Mutating a nanobody against a DUF2764 domain-containing protein

Target, from unclassified Spirochaetota: MSNYYFAVSSLPYLSYDMEKIPPMEYFLKLCREHASGNDYDLIKSAIIDDCEQKVTSSGILIKWYTWERNLRNKLVILRARKKGEDPENYFRPNPDLYVYDRIAQEAFQENSPLAAENLLNRERWSYLDTLELGHYFDTDKLVIYYLKLQLLWRKMNFDREKGMERYNEIVEKFSSEDFPREDNINQG

Starting nanobody, numbered sequentially along the chain: QVQLVESGGGLVQAGGSLRLSCAASGITFSFSNMAWYRQDPGKQRALVARINGFGITNYDDSVKGRFTISRDNAKNTVHLQMNSLKPEDTAVYYCNAQDQFTGEEYWGQGTQVTVSS

Modelled complex:
């Protein structure tokens, strides 16, 4: 039976709003040093966004991927309806997808891509917290830790990307107001 | 600037004891995972003992019951009490610190421990 008391206690506590996020390479190195080869392979295989990833030995990853896939399927349905397309062109949803309706509708109604993504990431975090119940120093604790860590880095990278896009939009608007078009072709 | 300074190495007869010390500066010591490693000539460094910021310890099987790692957060020091030394404990011993939040890893210069038969 795997017990990773030292490894788990040596890692910082993760909170959704933390400013300094541990590097994923640090976490994986610590796991490689402490975990059995089989457990390390399992932990490393956890992917936050791959709902088609199949994990035959991990009940926790099956639950995570099922939840994430159902959420994504609901979002596909809402996007198709907004475009006037038939959602069945993409995927026949699970009959019980109504459980995800609130989350998907709230995210879909947000005014900005940043706000929508932040809402979805808070729900992902909340579900990971639910999965973590009863897991303290076992392999599943490390799997959930890695999923949470990936979510934090995804959130940080998304915020940086959208911030840079907003900055570039402001700079481009200022530049186009100043100059005529005919003299700007590839003059670098 | 991070500095780890080992002391306490030397020559000792088999069955004897040594106490290694590592003084750390330039790190947030209470949030650092501290360790001792040792290296035989021509081999990779091998873990001897670890102690995290909460004082929880982990030992290599070859030293359990003989070596004790401890830390003093007030003095920013980590210690390795080595008892019942054997000739196979002869190595250069290195202090290691790893920042709990960044994963940045720091090494001391090493101190020689020699156990004569």
């Amino acid at each position: 039976m795997s017990n990773y008391y030292f490894a788990v206690s040596s890692l910082p506590y993760l909170s959704y709003d933390m400013e300094k996020i541990p590097p994923m390479e640090y976490f994986l190195k610590l796991c490689r040093e402490h975990a059995s080869g089989n457990d390390y392979d399992l932990i490393k295989s956890a992917i936050i966004d791959d709902c088609e990833q199949k994990v035959t030995s991990s009940g926790i990853l099956i639950k995570w991927y099922t939840w994430e896939r159902n959420l994504r399927n609901k979002l596909v349905i809402l996007r198709a309806r907004k475009k006037g397309e038939d959602p069945e062109n993409y995927f026949r949803p699970n009959p019980d997808l109504y459980v995800y309706d609130r989350i998907a509708q709230e995210a879909f109604q947000e005014n900005s891509p940043l706000a929508a993504e932040n809402l979805l990431n808070r729900e992902r975090w909340s579900y990971l917290d639910t999965l973590e119940l009863g897991h303290y120093f076992d392999t599943d604790k490390l799997v959930i830790y890695y999923l949470k860590l990936q979510l934090l880095w995804r959130k940080m990278n998304f915020d940086r990307e959208k911030g840079m896009e907003r900055y570039n939009e402001i700079v481009e608007k200022f530049s186009s107001e100043d100059f005529p078009r005919e003299d700007n072709i590839n003059q670098g | 600037q991070v500095q780890l300074v080992e002391s306490g190495g030397g020559l000792v007869q088999a069955g004897g004891s040594l106490r290694l010390s590592c003084a750390a500066s330039g790190i947030t010591f209470s949030f650092s995972n501290m360790a001792w490693y040792r290296q035989d000539p021509g081999k990779q460094r091998a873990l001897v003992a670890r102690i995290n910021g909460f004082g929880i310890t982990n030992y290599d099987d070859s030293v359990k019951g003989r070596f004790t790692i401890s830390r003093d957060n007030a003095k920013n020091t980590v210690h390795l009490q080595m008892n019942s030394l054997k000739p196979e404990d002869t190595a250069v011993y290195y202090c290691n610190a790893q920042d709990q939040f960044t994963g940045e890893e720091y090494w001391g210069q090493g101190t020689q421990v020699t156990v004569s038969s």

All structures and binding effects here are computed predictions, not experimental results.

1. What does R50I/N52Q/N58F/Q100T do to the starting nanobody, our first template? In CDR2, R50 contacts target F6 and H34, N52 hydrogen-bonds to target S9 and S10, and N58 rests on F6. In CDR3, the Q100 backbone bonds to target Y26. Prediction: The modelled interaction gets much weaker, with no reliable pose. Lost hydrogen bonds may contribute, but no mutation is tested alone.

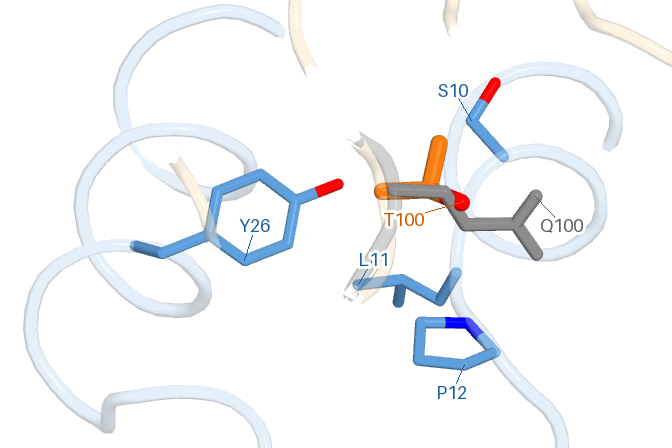
Q100T overlaid on the template pose near target S10, L11, P12 and Y26, with old side chains gray, new ones orange and target residues blue. Here and below, any dashes link polar atoms that lie close in one sampled model; the discussion ignores those that don't recur across predictions.

2. How does R50M/F54I/I56L/G103V fare? Besides R50's contacts, I56 lies against target Y5, while F54 and G103 only graze target S9 and Y26, respectively. Prediction: The modelled interaction gets much stronger, and this variant becomes the template. M50 gives up the H34 bond but packs against target F6 and L30, L56 covers Y5 and F6, and V103 meets target P12, K20 and P22. Binder framework residues Y37 and L47 now reach target E33, although binder F101 leaves P12. Better nonpolar packing probably explains the joint gain.

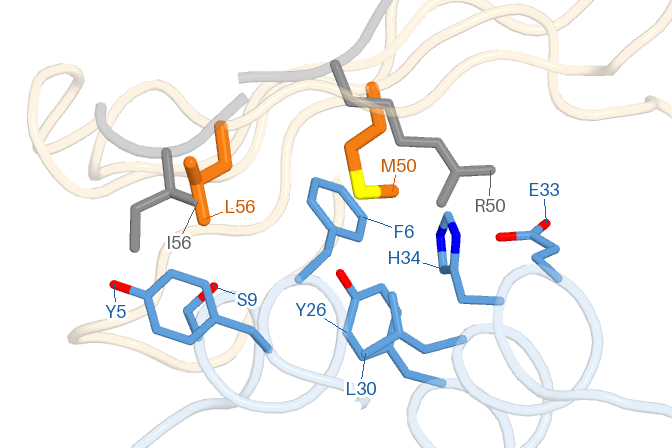
R50M and I56L near target Y5, F6, L30 and H34.

3. What follows from N33K/M50I/I54V/N58K? N33, in CDR1, hydrogen-bonds to the target's S10 backbone and Y26. M50 touches target F6 and L30, I54 brushes Y5 and S9, and N58 bonds to H34. Prediction: The pose shifts and the modelled interaction gets weaker. K58 keeps the H34 bond and K33 forms a salt bridge with target E33, but N33's bonds, the L30 contact and the framework contacts with E33 disappear. These losses seem to outweigh the new bridge.

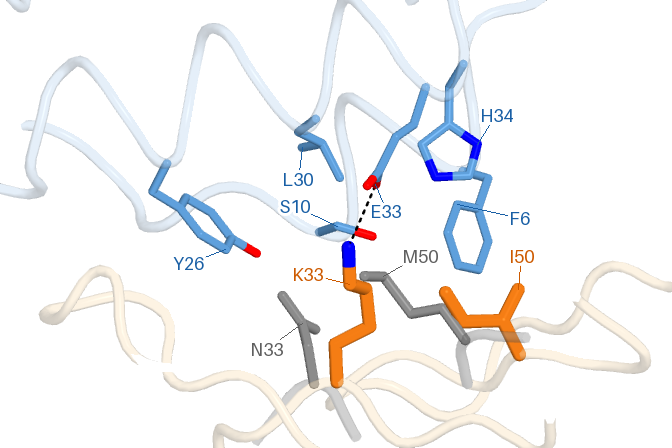
N33K and M50I near target F6, S10, L30 and E33.

4. What about N33Q/I54V/L56Q/Q100S? N33 and Q100 both bond to the target backbone at S10, and Q100 also at L11. I54 skims target Y5 and S9, and L56 covers Y5 and F6. Prediction: No dependable pose emerges, and the modelled interaction is far weaker. Changing side-chain length may misplace the backbone bonds, and glutamine may suit the aromatic patch less well than leucine.

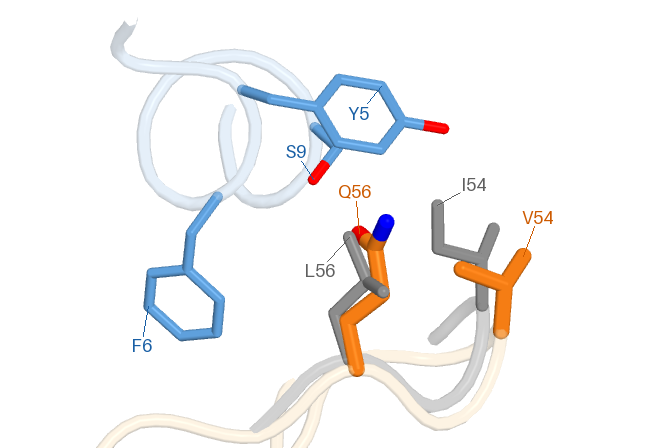
L56Q and I54V overlaid on the template pose near target Y5, F6 and S9.

5. How does the template respond to N33D/I54M/L56R/E104L? N33 bonds to target S10 and Y26, I54 and L56 sit by target Y5, and E104 forms a salt bridge with target K20. Prediction: The modelled interaction weakens sharply, leaving the pose uncertain. Aspartate cannot donate hydrogen bonds as asparagine does, and R56 brings charge to the aromatic patch. Either could matter.

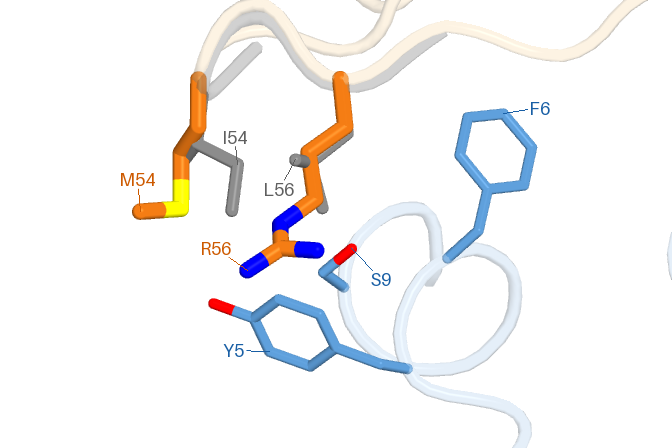
L56R and I54M overlaid on the template pose near target Y5, F6 and S9.

6. What is the effect of T57N/T102S/V103G/E104D? T57 grazes target F6 and T102 grazes target K20. V103 packs against P12, K20 and P22, and E104 pairs with K20. Prediction: A weaker modelled interaction results. G103 only brushes target P23 and Y26, D104 has no lasting contact, and M50 loses target L30, though F101 regains P12. Removing valine's nonpolar bulk is a plausible cause.

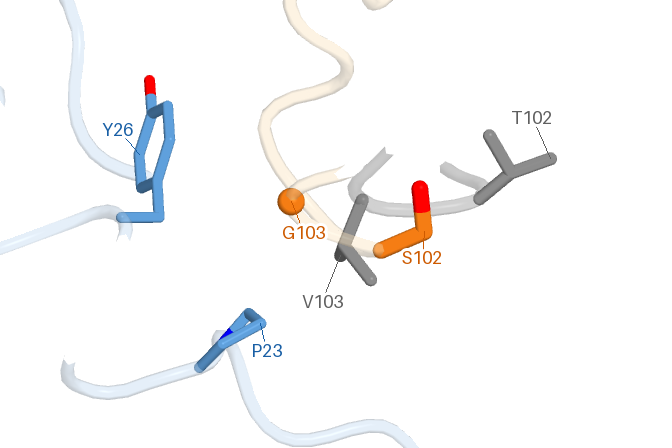
V103G and T102S near target P23 and Y26, with the template overlaid on the variant's pose.

7. Where does M50R/N52T/Q98E/V103S lead? M50 touches target F6 and L30, N52 bonds to S9 and S10, Q98 leans on Y26, and V103 lies against P12 and P22. Prediction: The modelled interaction gets much weaker, and the nanobody cannot be placed reliably. Two nonpolar contacts turn polar and the amide at 52 goes, probably costing both packing and hydrogen bonds.

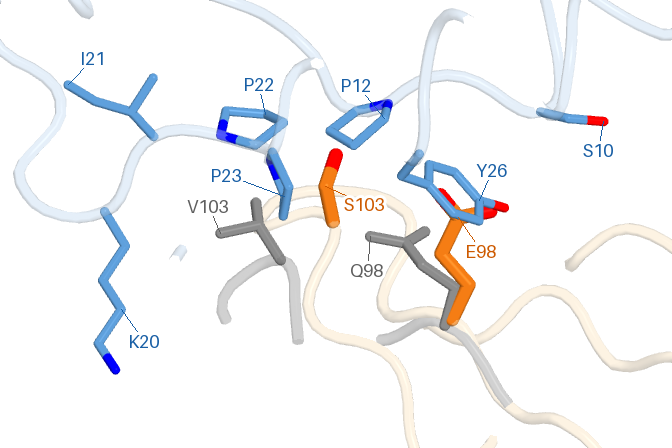
V103S and Q98E overlaid on the template pose near target P12, P22 and Y26.

8. What happens with I54T/N58L/Q100D/E105F? I54 brushes target Y5 and S9, N58 bonds to H34, and Q100 bonds to the target backbone. E105 rests on target Y26 and forms a salt bridge with K29. Prediction: With no trustworthy pose, the modelled interaction is far weaker. Neither L58 nor F105 can make its predecessor's polar bond, which may be part of the reason.

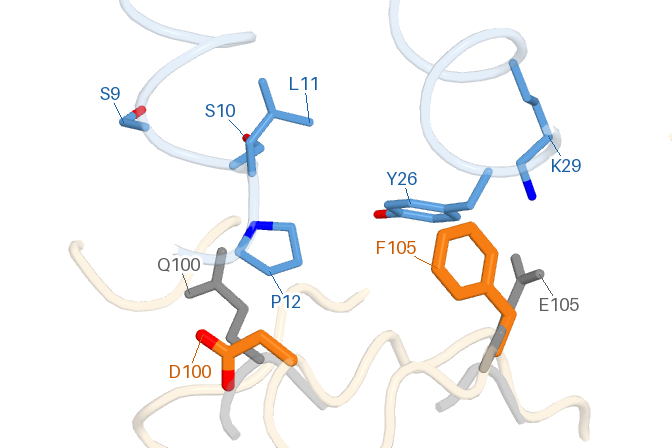
Q100D and E105F overlaid on the template pose near target S10, L11, Y26 and K29.

9. How does N52Q/L56F/N58S/E104G compare? N52, L56 and N58 all touch target F6, with N52 also bonding to S9 and S10 and N58 to H34. E104 pairs with target K20. Prediction: The modelled interaction becomes much weaker and the pose unreliable. Glutamine keeps the amide but is longer, so it may overshoot the serines, while F56 may crowd the target's rings.

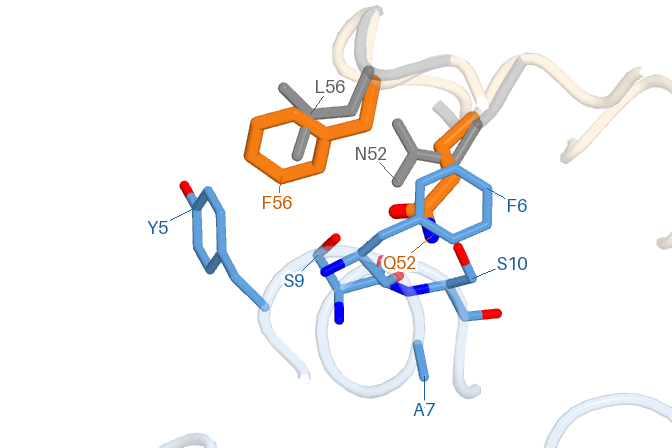
L56F and N52Q overlaid on the template pose near target Y5, F6, S9 and S10.

10. What comes of N52Q/I54L/V103L/E104K? N52 bonds to target S9 and S10, I54 skims Y5 and S9, and V103 and E104 both contact target K20. Prediction: Confidence in the pose is lost, and the modelled interaction weakens greatly. K104 could repel K20, though N52Q is also a suspect.

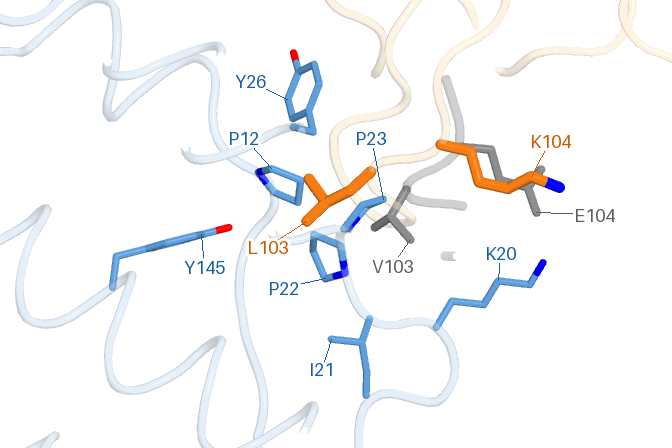
V103L and E104K overlaid on the template pose near target P12, K20 and P22.

11. What does M50R/N52T/V103Q/E105D bring? M50 and N52 contact target F6, V103 meets P12 and P22, and E105 pairs with K29. Prediction: The modelled interaction is much weaker, without a settled pose. The changes at 50 and 52 repeat variant 7, and the shorter D105 may fall short of K29.

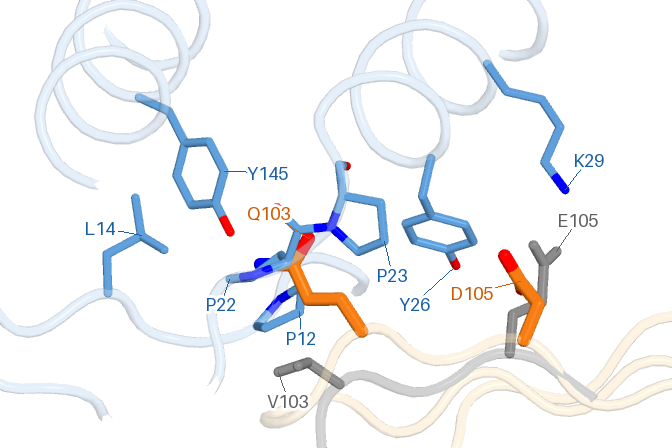
V103Q and E105D overlaid on the template pose near target P12, P22, Y26 and K29.

12. How does N33G/N52D/L56M/E105L perform? Both asparagines bond to target S10, L56 covers Y5 and F6, and E105 pairs with K29. Prediction: No credible pose is found, and the modelled interaction gets far weaker. Removing both amides and the salt bridge probably strips away too much polar anchoring.

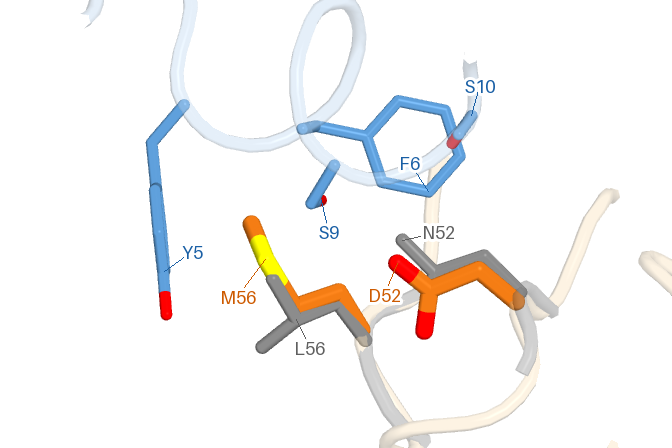
N52D and L56M overlaid on the template pose near target Y5, F6, S9 and S10.

13. What does N58R/F101L/T102D/E104L do? N58 touches target F6 and bonds to H34, and F101 has no lasting contact. T102 grazes target K20, which pairs with E104. Prediction: The modelled interaction gets stronger, making this the new template. R58 packs against F6 and H34 without the hydrogen bond, L101 and D102 brush K20, and L104 makes no stable contact. The contacts do not explain the gain, but the K20 salt bridge appears dispensable.

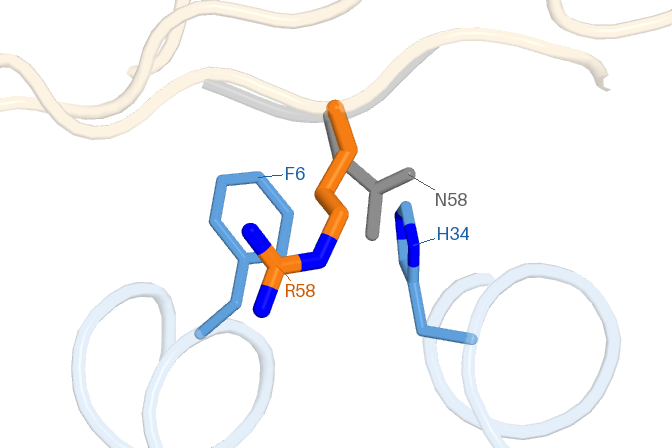
N58R beside target F6 and H34.

14. What about L56K/T57I/R58L/N96V? L56 covers target Y5 and F6, R58 lies against F6 and H34, and T57 and N96 lightly touch F6 and K29, respectively. Prediction: The modelled interaction gets much weaker. K56 and L58 keep the same partners, but V96 leaves K29, M50 loses target L30, and N33 and E105 lose their bond and packing with target Y26. The fit seems to loosen beyond the mutated sites.

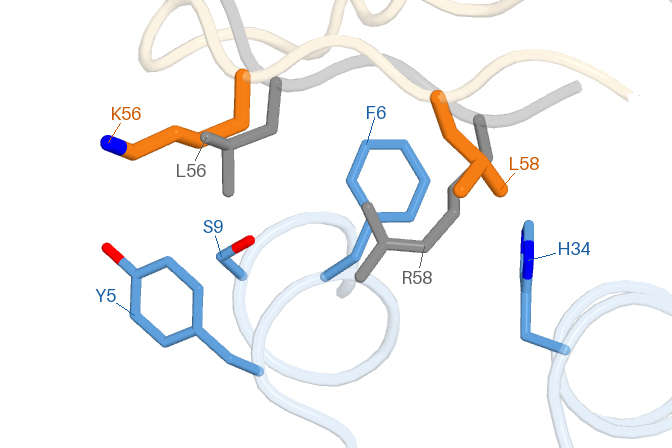
L56K and R58L near target Y5, F6 and H34.

15. How does I54L/L56R/N96V/Q98V fare? I54 now packs against target S9, L56 covers Y5 and F6, N96 grazes K29, and Q98 leans on Y26. Prediction: A far weaker modelled interaction comes with no reliable pose. As in variants 5 and 14, a positive charge at 56 may suit the aromatic patch poorly.

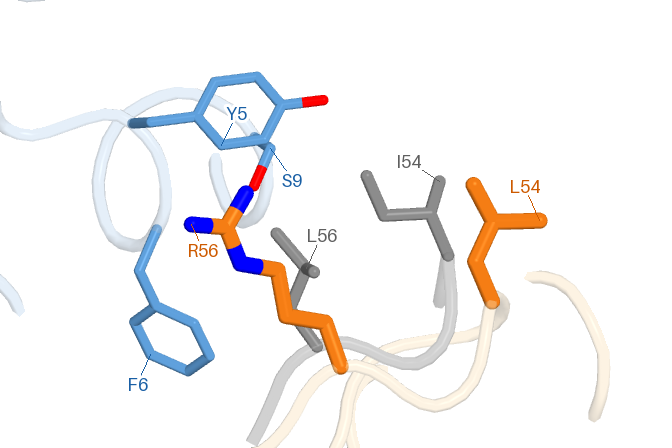
L56R and I54L overlaid on the template pose near target Y5, F6 and S9.

16. What follows from N52Q/R58V/D102W/E105D? N52 bonds to target S9 and S10, R58 touches F6 and H34, D102 brushes K20, and E105 pairs with K29. Prediction: The pose is uncertain and the modelled interaction much weaker. Altered reach at 52 and 105 may break their bonds, though the other mutations could contribute.

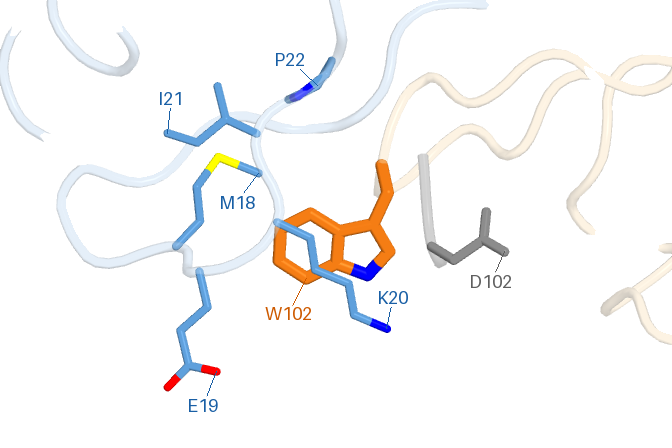
D102W overlaid on the template pose near target E19, K20 and I21.

Variant 13 is the best design, carrying R50M/F54I/I56L/N58R/F101L/T102D/G103V/E104L. Its modelled interaction is much stronger than the starting nanobody's, and its interface is predicted with moderate confidence.

Final sequence: QVQLVESGGGLVQAGGSLRLSCAASGITFSFSNMAWYRQDPGKQRALVAMINGIGLTRYDDSVKGRFTISRDNAKNTVHLQMNSLKPEDTAVYYCNAQDQLDVLEYWGQGTQVTVSS

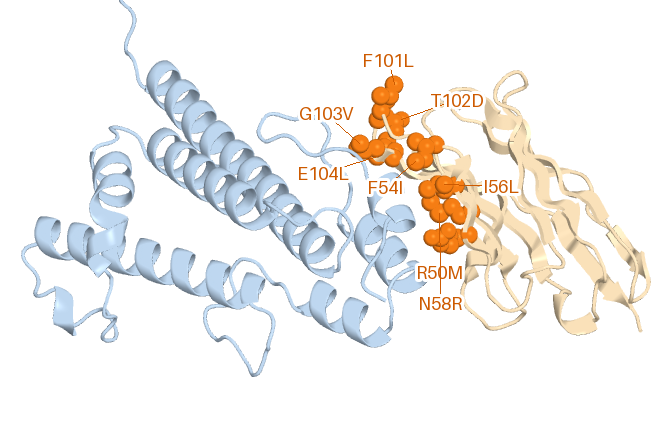
The whole final complex, with the target pale blue, the binder pale orange and side chains that differ from the start as orange spheres.

The predictions favor nonpolar side chains on two target patches: binder M50 and L56 on Y5, F6 and L30, and a compact V103 on P12, K20 and P22. Binder I54 adds packing on target S9, as R58 does on F6 and H34, while framework Y37 and L47 meet target E33.

They also favor keeping the polar anchors: the short amides N33 and N52 and the longer Q100 around target S9 and S10, Q98 on target Y26, and E105 opposite target K29. Every variant that replaces N33, N52 or E105 is predicted to be weaker. Avoid those replacements, along with polar or charged residues at 56 and 103, remembering that each lesson is inferred from mutations made in groups.